Student: How does a small helical binder grip a surface where tyrosines and aliphatic side chains lie among charged groups? That is the problem posed by this PIN-like domain-containing protein from Clostridia.
Target: MANIETYYLVDFENVNEKGLESSDELGEHDHIYIFYTKNTPKISMEVLSKINKAKLHFYNIPVGKQSLDMSLVTVLGYLIGKNGSNCRYVIVSKDNDYKQSILLLKKLSSKDIKQQVSINSTSKNNSTQKSVKEVKKITTLSKSNSTKESVSSTIEKHKSTDNSQKRVQLNLEVQKAIKDAHYPLIINEVASIVVKHYDERLFADNVYQELKETYAYDYLGIYNIVKPIIKKFSKK
Starting binder, 73 residues: MSKEEKEIQDFLKNGIPEFMKYREKMKKKGKTNKEFLESLGFDVDDYSEEFLDILSKLSLALFFIYSIQRKKR

This is the structural model for those sequences.
């Protein structure tokens, strides 16, 4: 079975209990994050009792203009940064102000992010509309408060030192290529995927399959970026 | 509530309001979205103003993503 984790971020001030419709159909791989303020309506015991397998989280947000919206999107960013592959994200809200945030986060992460009016939605995704905005690059905040960029130190007892040196070089070249292609949120993730498969017989195929499983959008574009590097590091 | 969840809750209550005040302070000083993002350490030389406006609204989320990925990878 697919082990896709689904994260529902619920703007409860906006959708109330209607946003939680069909939450009884959710399972152990579903997470519900309810964002509320002191002005939020109560949740009935009937609704709460139906959420028996999904993991519930609650965040109390100070009342303020755009405070809940910003908090919700901030937790979404945290989850994207914390989680690995096989995750999808659903904002539960009727508020149109999330549209551009979702579009940007999709472009920067290639993760499956969508908006629904309730947990119960028959809509799979809104079609990914080609954005006319270009994403050139975004540099991470690795300035003065960063001690040293974390070096990948997945040092296993390999066959030779040459293999370890090649893995380091491969990692650096993939990171540069993905950064230059304007995917700033997945630089380390893509590099890790490529390096993971380096010593495998089906190196390129295994990278392609994992990229296809990891990214909802543009996984072929991502593969085409790393393909020349994979060929360069492939054994003849 | 886990330790991590308590830290997130604390940040949502205390940190985000301070970030919003910082952004308003930069606007009152007449700083552009580009200058604001550069003050946070973003390299944004090649983006349109429309895109920079969207990015400035997401800057905190992007900061979280980069911080977590750098730290735990």

Tutor: It has to cover the greasy parts without stranding polar groups, here mainly using its first and third helices. All the structures and binding effects we discuss are model predictions, not experimental findings.

Student: What does F to I at position 11, in the first helix, do?

Tutor: Computed binding goes up. The phenylalanine only grazes target T74, whereas isoleucine rests against target Y78. The binder resettles, its E4 and E5 switching hydrogen bonds to target Y33 and Y59, so the benefit may extend beyond the new contact. This becomes the running best.

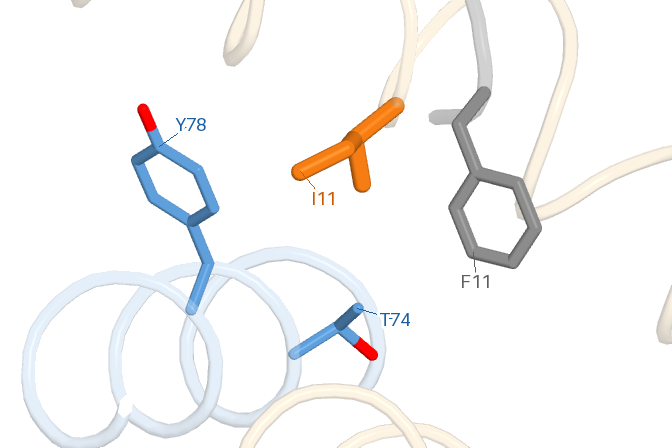
F to I at position 11 beside target T74 and Y78, with the old side chain gray, the new one orange and target residues blue. Throughout, dashed lines are the polar contacts of just the one model drawn; only those that persist from model to model count as bonds in the text.

Student: And Q to L at position 69, in the third helix?

Tutor: Predicted affinity is about the same. Both side chains merely brush target G81, so leucine apparently finds little to bury itself against. Q69 stays.

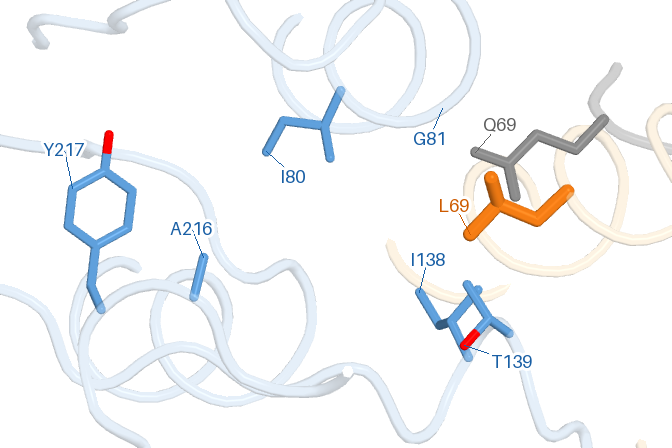
Q to L at position 69, near target I80 and G81.

Student: What about D to Y at position 46, in a loop?

Tutor: Computed binding holds level. Aspartate has no lasting partner, and tyrosine reaches target K143, but leaning on a flexible lysine probably offers little. It is not kept.

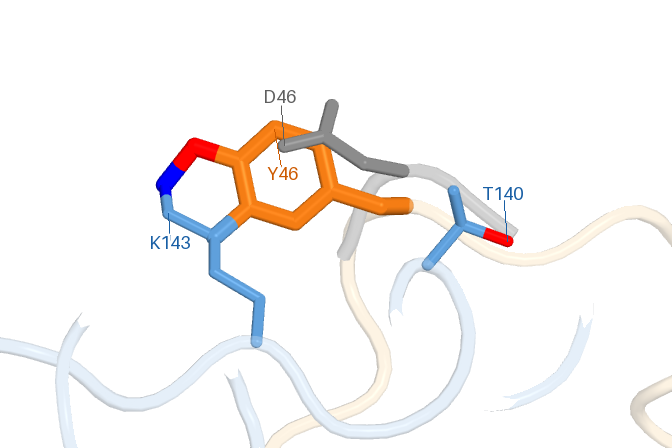
D to Y at position 46, near target T140 and K143.

Student: Suppose we take Q to F at position 69?

Tutor: There is no real change in predicted affinity. The ring loses even the light touch on target G81. As the binder moves, its R70 pairs with target E189 while its I68 leaves target Y78, changes that may cancel. Glutamine remains.

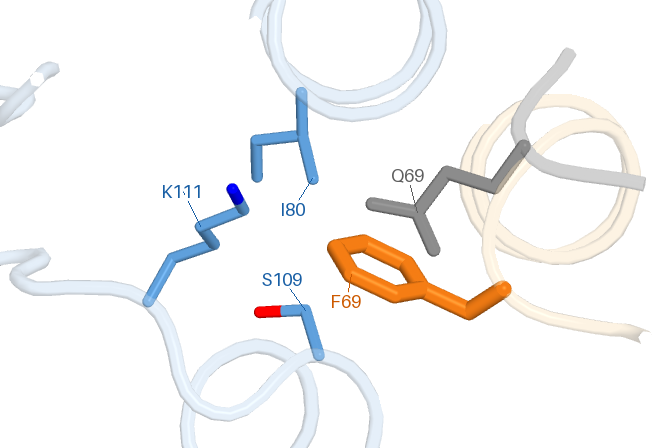
Q to F at position 69 near target I80, S109 and K111, with the old binder laid onto the new pose.

Student: How does I to N at position 8, in the first helix, fare?

Tutor: That variant is expected to be a much weaker binder. Isoleucine nestles among target Y33, Y59, V75 and Y78; with asparagine, the binder cannot be placed reliably. A polar amide is presumably costly to bury among those rings and methyl groups.

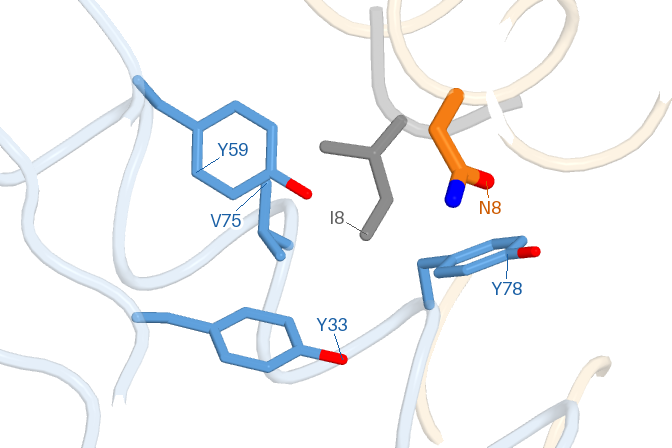
I to N at position 8 among target Y33, Y59, V75 and Y78, with the variant laid onto the earlier design's pose.

Student: And I to E at position 11?

Tutor: Computed binding goes down sharply. Isoleucine lies against target Y78, but the glutamate variant has no trustworthy arrangement to inspect. The likely cost is putting a charge where hydrocarbon covered the ring.

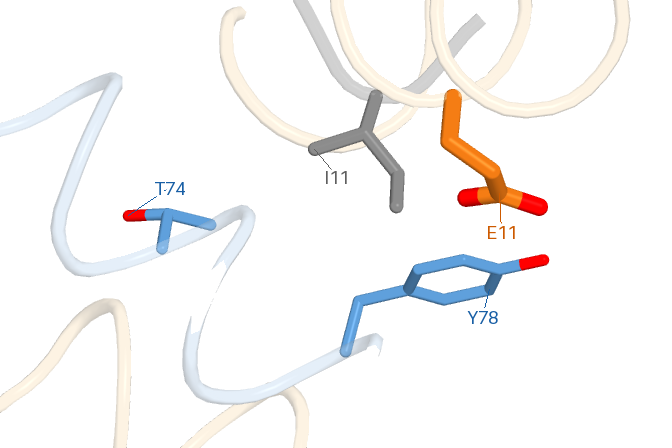
I to E at position 11 near target T74 and Y78, with the variant laid onto the earlier design's pose.

Student: Further along that helix, what of M to D at position 20?

Tutor: Predicted affinity is far lower. Methionine stretches across target K65, Q66 and M70, while the short, charged aspartate holds none of them. The binder also moves, and its L12 backbone loses a hydrogen bond to target Q66. Nonpolar reach seems to matter here.

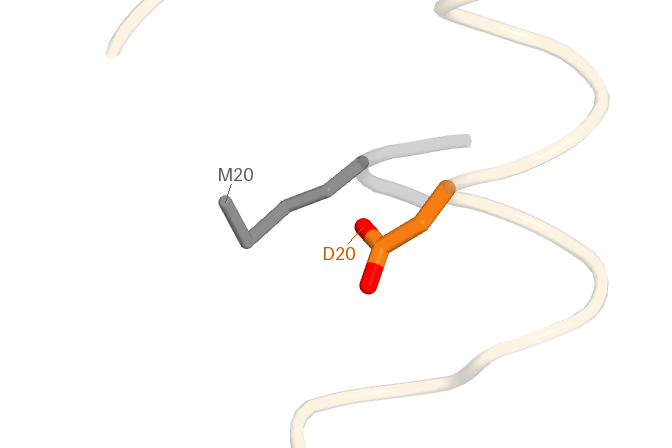
M to D at position 20, with the old binder laid onto the new pose and no target residue close enough to draw.

Student: What happens with I to E at position 68, in the third helix?

Tutor: This variant is expected to be a stronger binder, and it becomes the running best. Both residues touch target Y78, G81 and K82, so the contacts alone do not explain it. A negative charge may suit the nearby lysine, although no salt bridge appears.

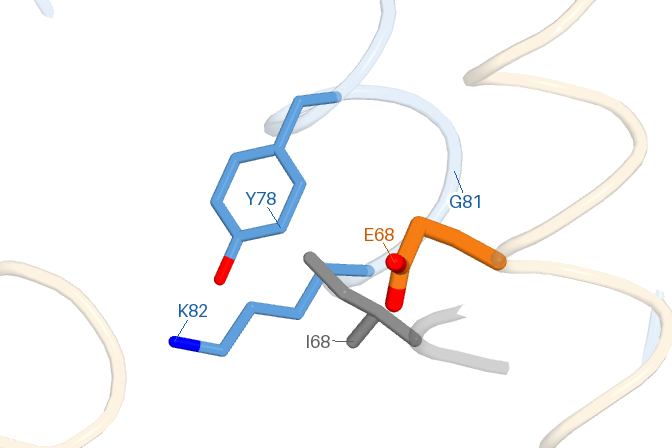
I to E at position 68, beside target Y78, G81 and K82.

Student: And I to L at position 8?

Tutor: Computed binding goes down. Leucine keeps target Y59, V75 and Y78 but misses Y33. The binder slides, and its E4 loses the hydrogen bond to Y33 and cedes its salt bridge with target K82 to binder E7. Together with the asparagine result, this suggests the pocket reads shape as well as greasiness.

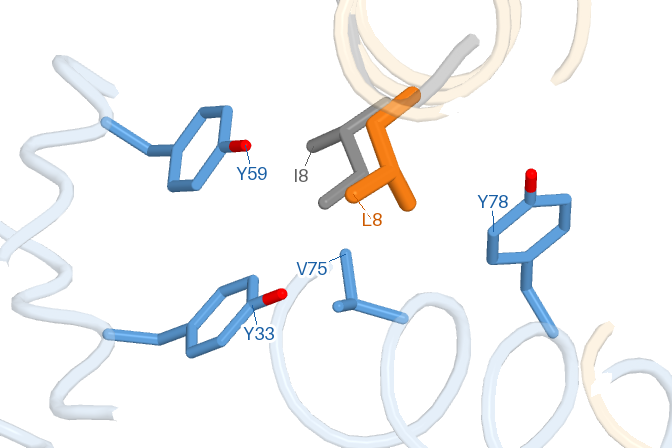
I to L at position 8, among target Y33, Y59, V75 and Y78.

Student: What does K to R at position 72, at the end of the third helix, do?

Tutor: Predicted affinity is higher. Lysine hydrogen-bonds to the backbone of target G81, K82 and N83. Arginine keeps the G81 bond and forms a salt bridge with target E189, plausibly because its broad guanidinium group can serve both. Binder R73 also gains a hydrogen bond to target N188. R72 joins I11 and E68 in the running best.

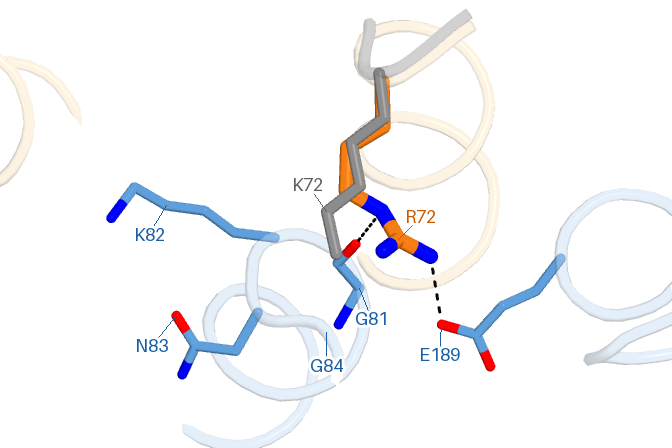
K to R at position 72 near target G81, K82, N83 and E189, with the old binder laid onto the new pose.

Student: How about I to L at position 16, in the first helix?

Tutor: We expect a weaker binder. Isoleucine meets target Q66, S71 and T74; leucine retains S71 but trades the others for M70. Binder I8 also loses target Y33. Branching close to the backbone may fit this spot better.

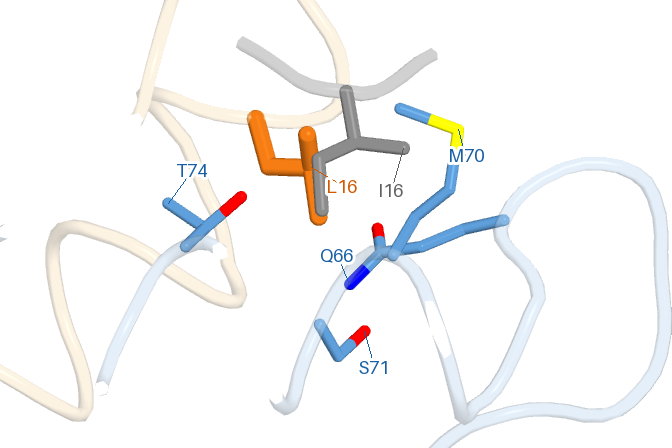
I to L at position 16, near target Q66, M70, S71 and T74.

Student: And I to M at position 65, in the third helix?

Tutor: Computed binding is essentially unchanged. Methionine still covers target G77 and I80 but lets go of L185. The binder readjusts and its F42 picks up L185, perhaps compensating. I65 stays.

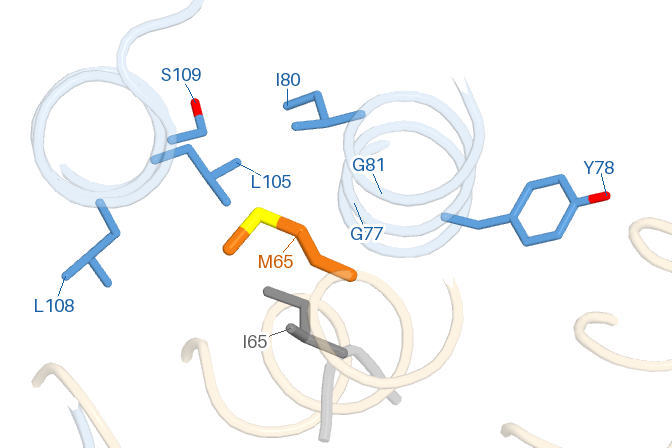
I to M at position 65, near target G77, I80 and L108.

Student: In the same helix, what about I to L at position 54?

Tutor: Predicted affinity stays about where it was. Isoleucine hardly reaches target L104, while leucine settles against it and Q100. But the binder repositions, and its L60 and L62 lose target M70 and L185, possibly offsetting that fuller contact. The substitution is not carried forward.

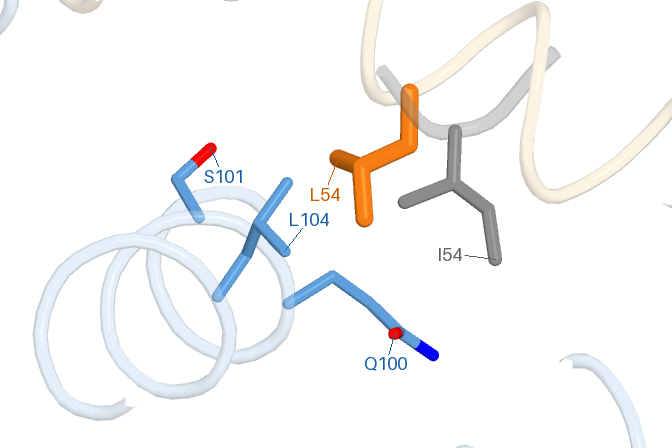
I to L at position 54 near target Q100, S101 and L104, with the old binder laid onto the new pose.

Student: What of I to L at position 11?

Tutor: Computed binding goes down steeply. Leucine keeps target Y78 and adds T74, yet the binder is displaced, losing the links from its E4 to target K82 and its R73 to target N188. The contacts do not fully account for so large a drop. Since phenylalanine and glutamate also trail isoleucine, I infer that this position needs a particular nonpolar shape.

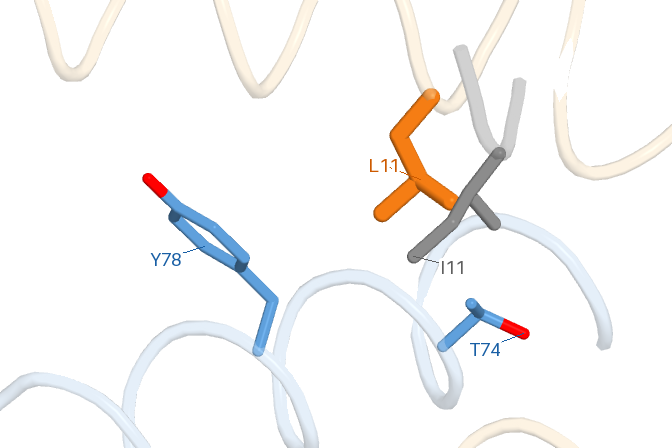
I to L at position 11, beside target T74 and Y78.

Student: And D to F at position 46?

Tutor: Predicted affinity is lower. Aspartate now skims target S144; phenylalanine meets target H182 instead, while binder R73 loses target N188. With tyrosine neutral in an earlier background, an aromatic contact from this loop seems to offer little, though the cause of the decline is unclear.

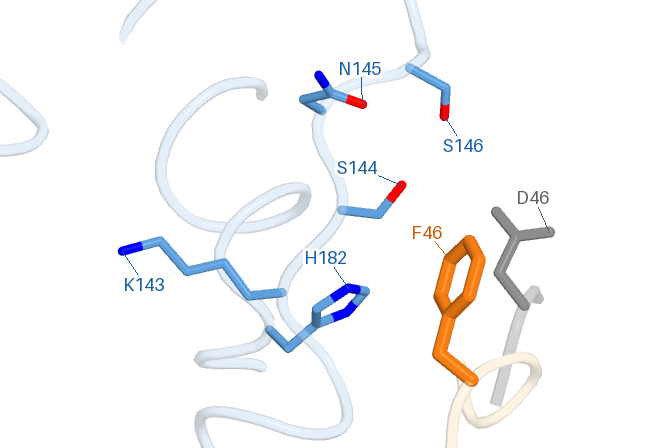
D to F at position 46, near target K143, S144 and H182.

Student: What about E to N at position 5, in the first helix?

Tutor: It is expected to be a weaker binder. Glutamate hydrogen-bonds to target H57, whereas the shorter, neutral asparagine bonds to target Y59. Binder E4 also slips off target Y78. Glutamate's length or charge may help seat this end of the helix.

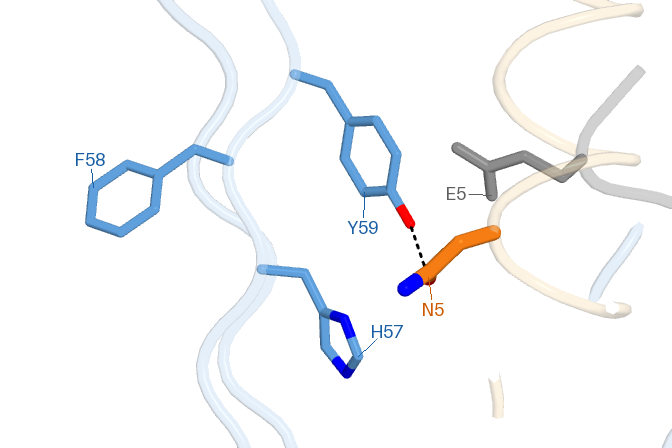
E to N at position 5, near target H57, F58 and Y59.

Student: Which design comes out best overall?

Tutor: The one combining F to I at position 11, I to E at position 68 and K to R at position 72. Its predicted affinity is far higher than the starting binder's, and its interface is modelled with confidence.
Final binder: MSKEEKEIQDILKNGIPEFMKYREKMKKKGKTNKEFLESLGFDVDDYSEEFLDILSKLSLALFFIYSEQRKRR

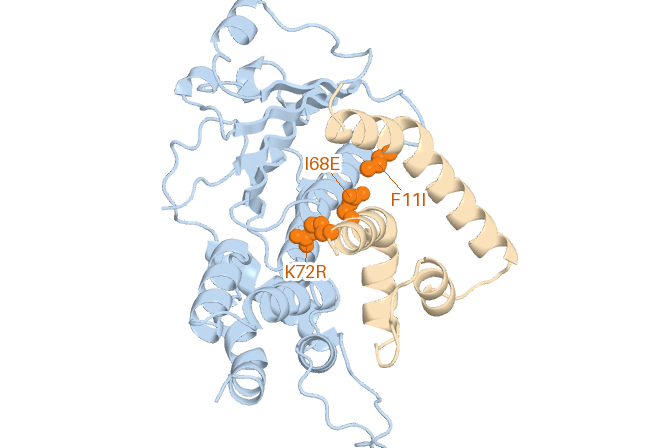
The whole final complex, with the target pale blue, the binder pale orange and side chains that differ from the start as orange spheres.

Student: So what does this target want from a binder?

Tutor: The predictions favor a closely fitted nonpolar first helix: isoleucine at 8 among the target's tyrosines and V75, at 11 against target Y78, and at 16 by target S71 and T74, with methionine at 20 reaching target M70. Binder L12, L58, L60, L62 and F64 extend that surface, though no variant tests them, while 54 and 65 tolerate a similar nonpolar residue.

Around this core, they favor glutamate at 5 for target H57, glutamate at 68 beside target K82, and arginine at 72 for target E189. They argue against polar replacements at 8, 11 and 20, and against treating leucine as equivalent to isoleucine at 8, 11 and 16. Aromatic rings at 46 and nonpolar side chains at 69 bring no predicted gain.